# Side-chain changes at a nanobody interface with a ubiquitin-like domain

Binding an exposed patch of β-strands and an adjoining helix poses a chemical problem: a partner must cover nonpolar side chains while satisfying the polar groups scattered among them. Here the patch belonged to a ubiquitin-like domain-containing protein from Rotaria, and the binder was a nanobody. All structures and outcomes were computed by modelling, and none was tested experimentally.

Target sequence: MYFLVLFEPTGERIIYQNEKPSETVTVKDLLEWITDRFHFETGTGEIGNRRLSLLYDNTELQLHWFLRDINIRFGATVKCAVIEG

Starting nanobody: EVQLQESGGGLVQAGGSLRLSCAASGSISSFDVLGWYRQAPGKQREVVAVIFRGGSTEYVDSVKGRFTISRDNAKNTVYLQMNSLKPEDTAVYYCNVQRNGRTITQEWGKGTLVTVSS

Backbone model:
């Protein structure tokens, strides 16, 4: 499964390449992959309570959803945005 | 850091063909994703085609069957063969390389203009 991710904190566009079958990857797994690859810190402190969320077609994706159930097409953009706590 | 230089853009009539080249200043064999993007005037930059390290390719639906991405690791060059060009393909075309190491890194070219006239 391959699709575009827009990482809003930096404006970077990347191609996500799933290393596991899409039926086993959740939105939470994708967020963890993004956080690790961009070295984005989440938590409280210097910059407040921040977390990342994924949006597709203006819908916030729920952490427990499996990617296979969202039907993300190549060329479509999944937006990774910072949300206040 | 790798520097990218696109070439091969220009003016072409509808139905024509162009081959874009993206010369890299270093090895491209270690990147996870090599790609072509385009940006038409007043529009957002969009992906056109990508080729993965393993050789698999993906294309946006609007170019499937007309465009072919390829790579030559010995020449550190990525290509986009564009056939059956249409006026809606008019855009600045950008080369991109992506590495999925501990940090995701990307490099962009400066772009090459493709104009397709009717």
């Amino acid at each position: 499964m391959y699709f575009l991710v827009l990482f809003e904190p930096t404006g970077e566009r990347i191609i996500y390449q799933n290393e596991k079958p899409s039926e086993t990857v959740t939105v939470k797994d994708l967020l963890e992959w993004i956080t690790d690859r961009f070295h984005f810190e989440t938590g409280t402190g210097e910059i407040g309570n921040r977390r990342l969320s994924l949006l597709y077609d203006n819908t916030e994706l729920q952490l427990h959803w499996f990617l296979r159930d969202i039907n993300i097409r190549f060329g479509a953009t999944v937006k990774c945005a910072v949300i206040e706590g | 850091e790798v520097q990218l230089q696109e070439s091969g853009g220009g003016l072409v009539q509808a139905g024509g063909s162009l081959r874009l080249s993206c010369a890299a200043s270093g090895s491209i064999s270690s990147f996870d994703v090599l790609g072509w993007y385009r940006q038409a005037p007043g529009k957002q930059r969009e992906v056109v085609a990508v080729i993965f390290r393993g050789g698999s390719t993906e294309y946006v639906d609007s170019v499937k069957g007309r465009f072919t991405i390829s790579r030559d690791n010995a020449k550190n060059t990525v290509y986009l063969q564009m056939n059956s060009l249409k006026p809606e393909d008019t855009a600045v075309y950008y080369c991109n390389v992506q590495r999925n190491g501990r940090t995701i890194t990307q490099e962009w070219g400066k772009g090459t203009l493709v104009t397709v006239s009717s």

Residues were numbered sequentially along each chain, without an antibody numbering scheme. Each mutant was built from and compared with the best design so far, called the template. At the start, the binder's CDR1 and CDR2 loops lay against target Tyr2, Ile15, Gln17 and Phe74, while CDR3 reached from the strand carrying target Ile14 to the helix carrying Trp33 and Arg37.

## The CDR loops along the target strands

Y59A+Q98A+T103H reduced predicted binding and yielded no reliable complex. Binder Gln98 had hydrogen-bonded to the backbone of target Ile15, which an alanine side chain cannot do. Thr103 had bonded to target His39, and Tyr59 had only grazed target Phe74. Losing the polar contacts was a plausible cause, though the changes were not separated.

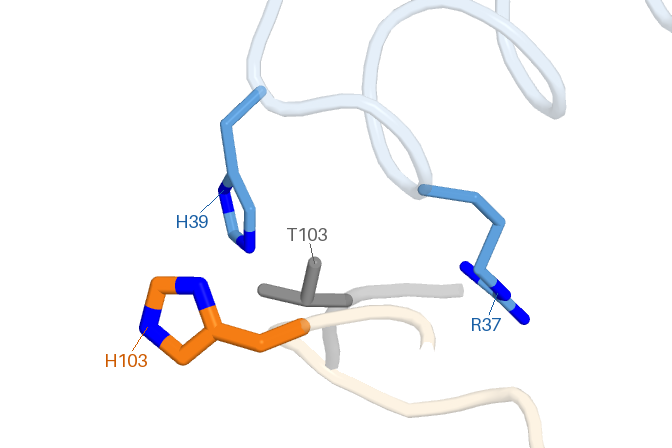
T103H overlaid on the template pose near target Arg37 and His39, with the old side chain gray, the new one orange and target residues blue. These views use one predicted model apiece and draw its polar contacts as dashes; some don't hold up in repeat predictions, and the text doesn't count them.

With V33I+R53K+Q106N, the modelled interaction became stronger, and this mutant became the template. Binder Ile33 rested on target Ile15 as valine had, and Lys53, like arginine, found no stable partner. The shorter amide of Asn106 kept the hydrogen bond to the target Arg13 backbone and added packing on Ile14. This closer fit may have helped, although binder Phe52 lost contact with target Ile15.

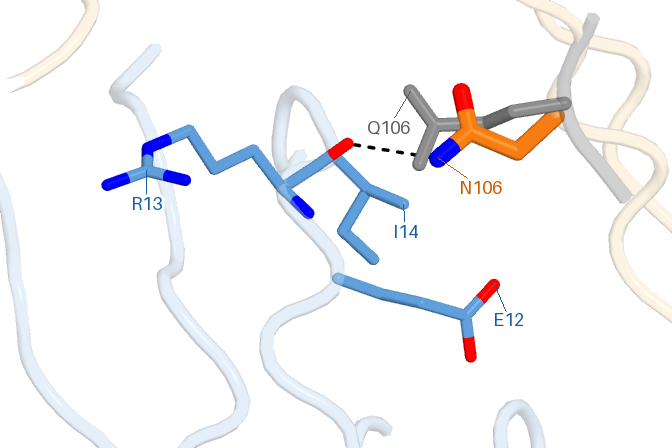
Q106N beside target Glu12, Arg13 and Ile14.

I33L+N100Q+I104T ranked far lower, and its placement was uncertain. Binder Ile104 had lain against target Ile14, Trp33 and Arg37, a surface that the smaller, more polar threonine would probably cover poorly. The other changes altered the side chain on target Ile15 and a marginal contact with Gln17.

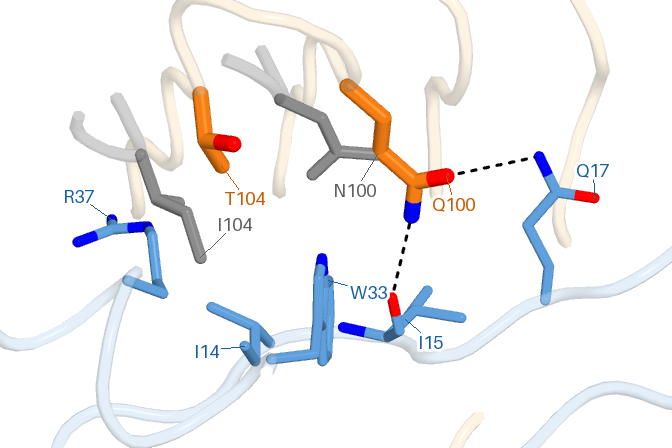
I104T and N100Q with target Ile14, Ile15, Gln17, Trp33 and Arg37.

Y59A+I104E was likewise expected to reduce affinity sharply, with no dependable binding mode. Glutamate might in principle pair with target Arg37, but it would also bring a charge against Ile14 and Trp33. That burial seemed a likelier cause than losing binder Tyr59's faint contact.

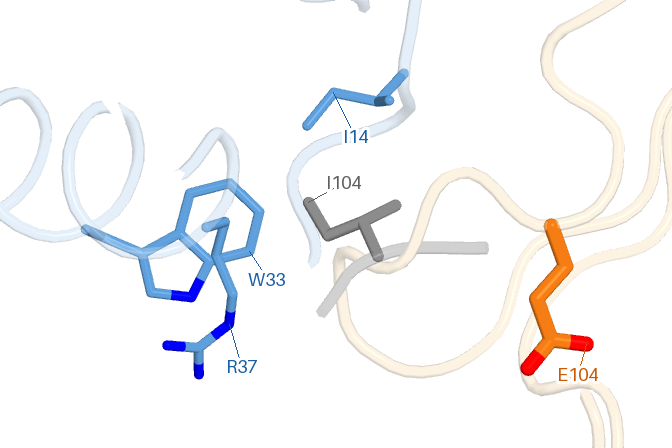
I104E overlaid on the template pose, with target Ile14, Trp33 and Arg37.

D32Y+I33L+N100P was far inferior by the score and could not be placed with confidence. Binder Asp32 and Asn100 had only brushed target Gln17, but a bulky ring and a backbone-restricting proline could have reshaped their loops. Leu33 had now appeared in two poor mutants, never alone.

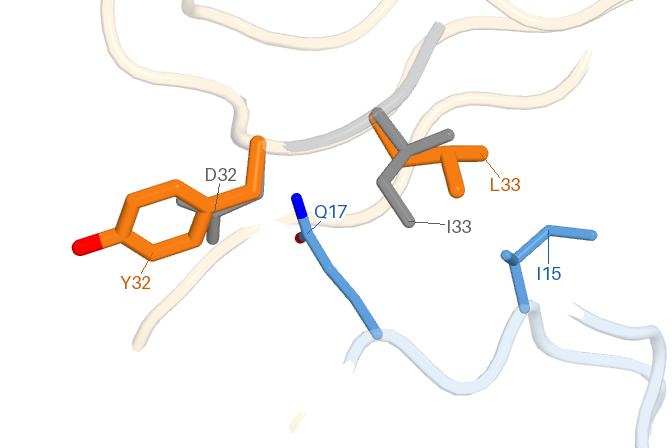
I33L and D32Y overlaid on the template pose near target Ile15 and Gln17.

For F52L+N100D+N106Q, predicted binding fell steeply and the pose became unreliable. The changes removed the binder ring on target Tyr2 and Gln17, introduced a charge near Gln17, and lengthened the amide beside target Arg13 and Ile14. Their separate effects could not be read from this mutant.

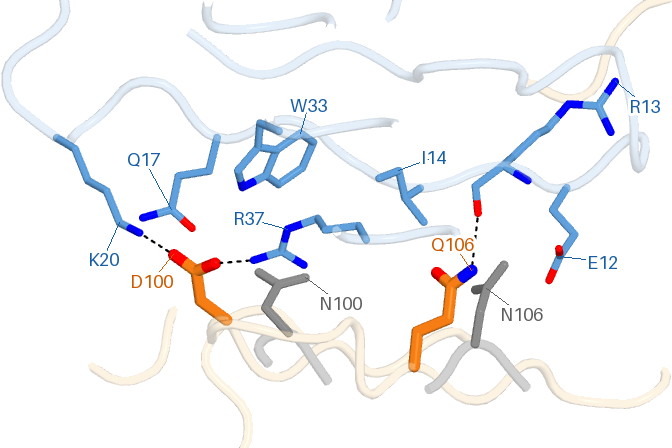
N106Q and N100D with target residues including Arg13, Ile14 and Gln17.

## CDR3 between strand and helix

R102H+I104F improved predicted binding and was adopted as the template. Binder Phe104 packed on target Ile14 and Arg37, although it lacked isoleucine's contact with Trp33. A flat ring suits both an aliphatic neighbour and the face of an arginine. His102 had no persistent contact, whereas Arg102 had skirted target Arg37 and His39, so relief of charge repulsion was also possible. Elsewhere, binder Tyr37 gained a hydrogen bond to target Tyr2 and Ile33 reached Tyr2 and Gln17, while binder Gly101 lost its backbone bond to target Arg37.

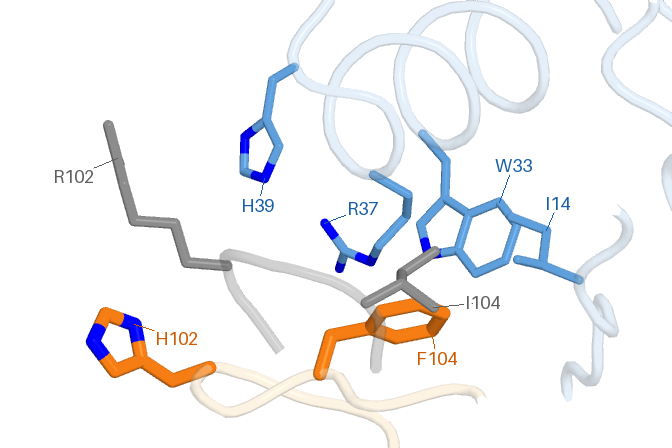
I104F and R102H with target Ile14, Trp33, Arg37 and His39.

Y59D+N96K+F104Y greatly weakened the modelled interaction, leaving no trustworthy pose. It added a hydroxyl to the binder ring on target Ile14 and Arg37, and put charges at positions that had lightly touched target Phe74 and Ile15. Any of these polar groups might have been costly to shield from water.

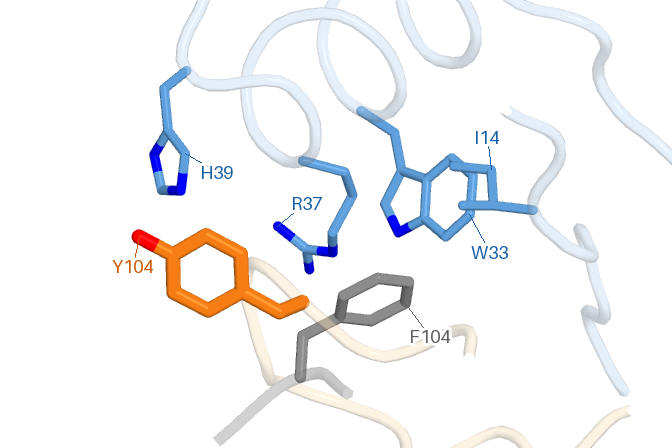
F104Y overlaid on the template pose, with target Ile14, Trp33, Arg37 and His39.

N106Q alone ranked far lower and gave no well-defined complex. Binder Asn106 had packed on target Ile14 in this template, and one extra methylene was apparently too much. Because the starting design had accommodated glutamine here, the constraint probably depended on the surrounding residues.

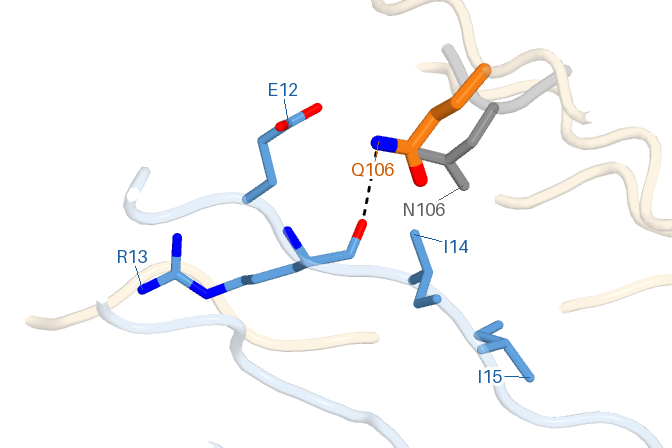
N106Q beside target Glu12, Arg13, Ile14 and Ile15.

N106L was also expected to reduce affinity severely, again without a reliable pose. Leucine is close to asparagine in length, but bulkier and nonpolar. A hydrophobic neighbour for target Ile14 was therefore not enough, suggesting that the small, planar amide mattered.

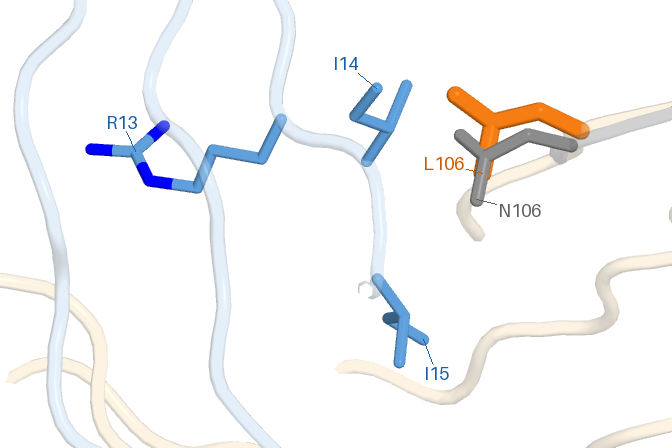
N106L beside target Arg13, Ile14 and Ile15.

## CDR2 and the surface around target Tyr2

On its own, F52L was expected to enhance affinity, and it entered the template. Binder Leu52 kept phenylalanine's packing on target Tyr2 but not on Gln17, and binder Val47 lost touch with Tyr2. These contacts did not explain the gain. The result did suggest that the earlier triple mutant containing F52L had suffered from its other changes or its different background.

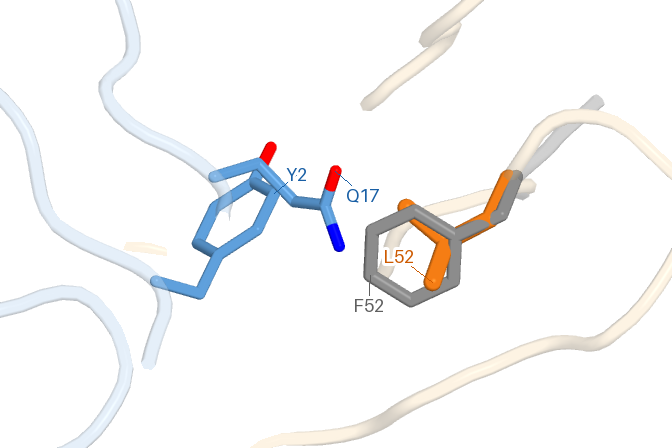
F52L with target Tyr2 and Gln17.

L34V+H102R+T103G left predicted binding essentially unchanged, and the template was retained. None of these binder positions held a lasting target contact before or after, consistent with their tolerance.

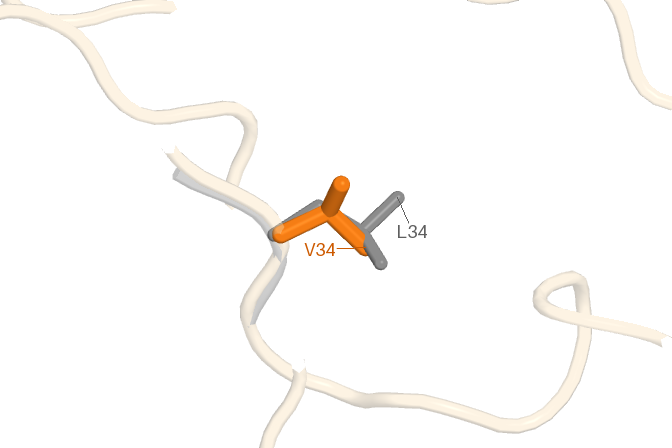
L34V, with no target residue close enough to be drawn.

S56G+E58D+H102R was inferior by the score. Binder Asp58 still lay on target Phe74, as glutamate had, and positions 56 and 102 remained out of steady contact. However, binder Leu52 came off target Tyr2 and binder Arg45 came off target Leu4, which may have accounted for the decline.

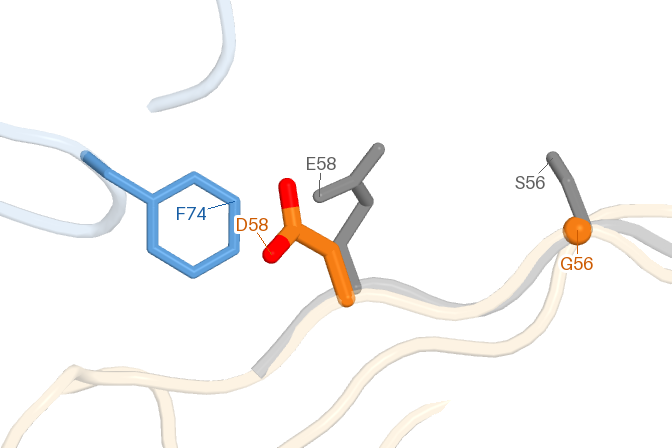
E58D and S56G with target Phe74.

T57L ranked about level with the template and was not kept. Neither side chain engaged the target consistently. Neighbouring contacts shifted in ways that may have cancelled: binder Val47 reached target Tyr2, and Leu52 and the Lys53 backbone engaged target Gln17, while binder Ile33 and Arg45 gave up contacts.

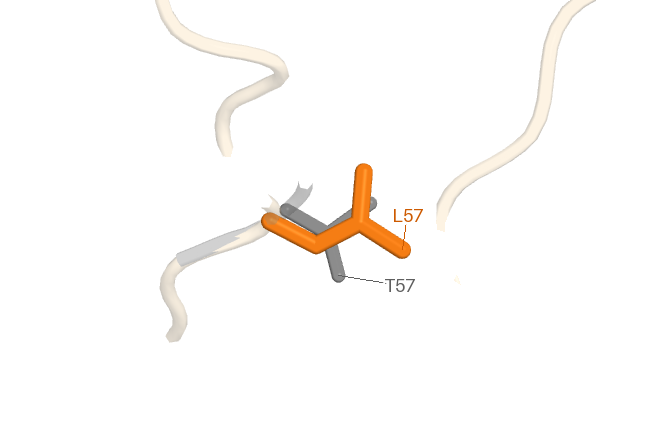
T57L, with no target residue near enough to be shown.

T57L+E58D+T103G strengthened the modelled interaction and became the template. Whereas binder Glu58 had packed on target Phe74, Asp58 packed on target Tyr2 and hydrogen-bonded to it, replacing the bond from binder Tyr37. A carboxylate is a good acceptor for a phenolic hydroxyl. The Val47, Leu52 and Lys53 contacts seen with T57L returned, although Leu57 and Gly103 made no stable contacts themselves. Since each change had appeared earlier without benefit, the gain probably required a combination.

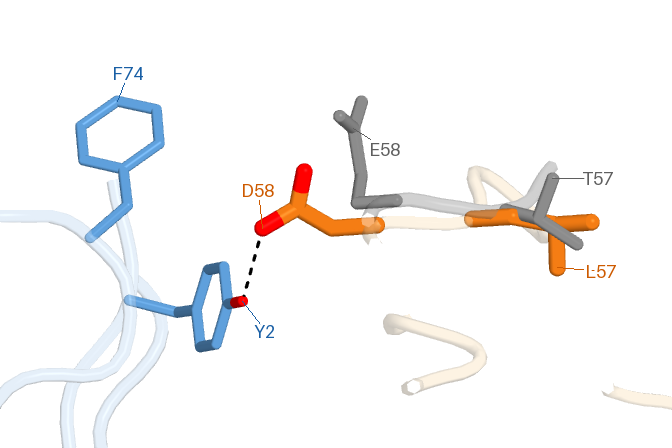
E58D and T57L with target Tyr2 and Phe74.

## The strand edge and adjoining helix

Q98L+F104Y+N106W markedly reduced predicted binding, and no convincing pose emerged. Leucine could not reproduce binder Gln98's hydrogen bond to the target Ile15 backbone, and both other changes enlarged side chains resting on target Ile14. Lost bonding and crowding were both plausible.

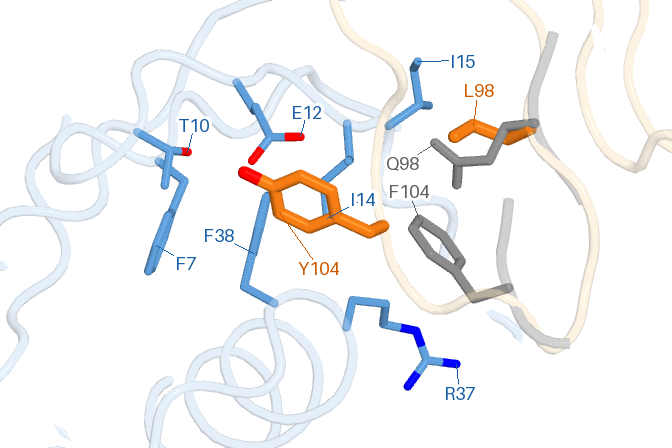
F104Y and Q98L overlaid on the template pose, with target residues including Ile14, Ile15 and Arg37.

V50T+Q98K+F104W ranked far below the template, with its position on the target unresolved. Threonine made the binder's contact with target Tyr2 more polar, and tryptophan enlarged the ring on Ile14 and Arg37. Lysine, unlike glutamine, could only donate hydrogen bonds at the target Ile15 backbone. No single cause could be assigned.

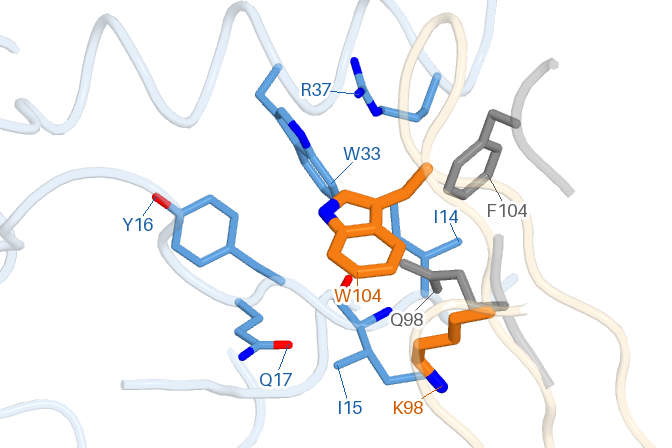
F104W and Q98K overlaid on the template pose, with target residues including Ile14, Ile15, Trp33 and Arg37.

Under L52R+F104W, the modelled interaction became much weaker. Binder Arg52 hydrogen-bonded to target Gln17 but abandoned Tyr2, while Trp104 packed on target Trp33 and Arg37 but left Ile14. Binder Lys53 lost its backbone bond to target Gln17 and its salt bridge with Glu19, and binder Asp58 lost its bond to target Tyr2. New contacts from binder Ile33 and Tyr37 apparently did not compensate.

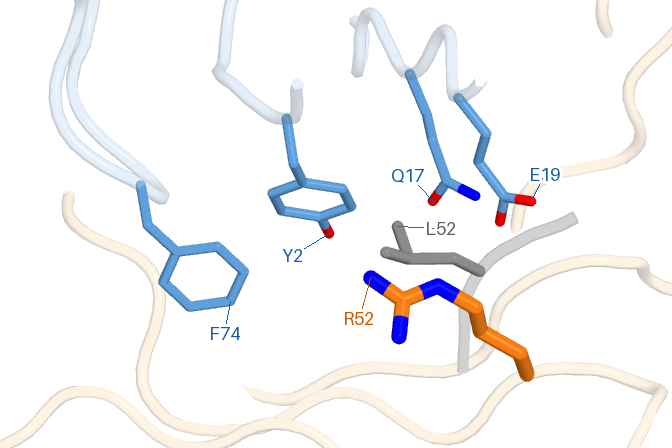
L52R with target Tyr2, Gln17, Glu19 and Phe74.

## The interface as a whole

The best design carried V33I+F52L+R53K+T57L+E58D+R102H+T103G+I104F+Q106N. It ranked far higher than the start, and its interface was predicted with confidence.

Final nanobody: EVQLQESGGGLVQAGGSLRLSCAASGSISSFDILGWYRQAPGKQREVVAVILKGGSLDYVDSVKGRFTISRDNAKNTVYLQMNSLKPEDTAVYYCNVQRNGHGFTNEWGKGTLVTVSS

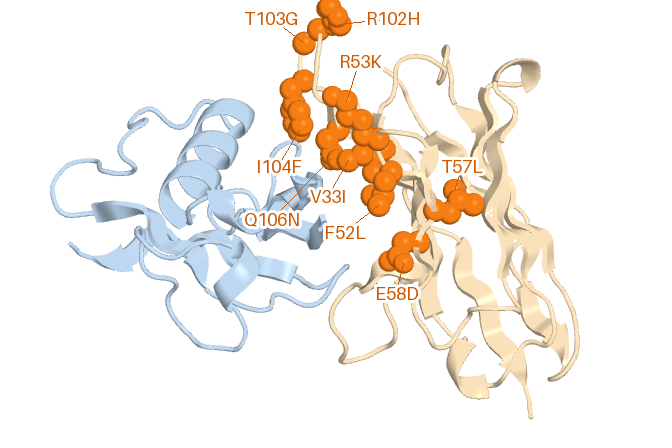
The final complex, with the target pale blue, the binder pale orange and side chains that differ from the start as orange spheres.

The predictions favored nonpolar packing flanked by hydrogen bonds to the target backbone. Binder Ile33 and Tyr37 covered target Ile15, while Gln98 and Trp108 bonded to the backbone of target Ile15 and Arg13, respectively. Target Ile14 and Arg37 were best served by phenylalanine at binder position 104, with the short amide of Asn106 alongside. Target Tyr2 suited compact aliphatic side chains at binder positions 47, 50 and 52, plus an acceptor from Asp58 in the presence of Leu57 and Gly103. Binder Lys53 supplied a positive partner for target Glu19.

The clearest changes to avoid were glutamine or leucine at binder position 106 once Phe104 was present. With less certainty, because they were only tested in combination, the predictions also disfavored replacing Gln98, placing leucine at 33 or arginine at 52, and putting a polar, charged or larger aromatic side chain at 104.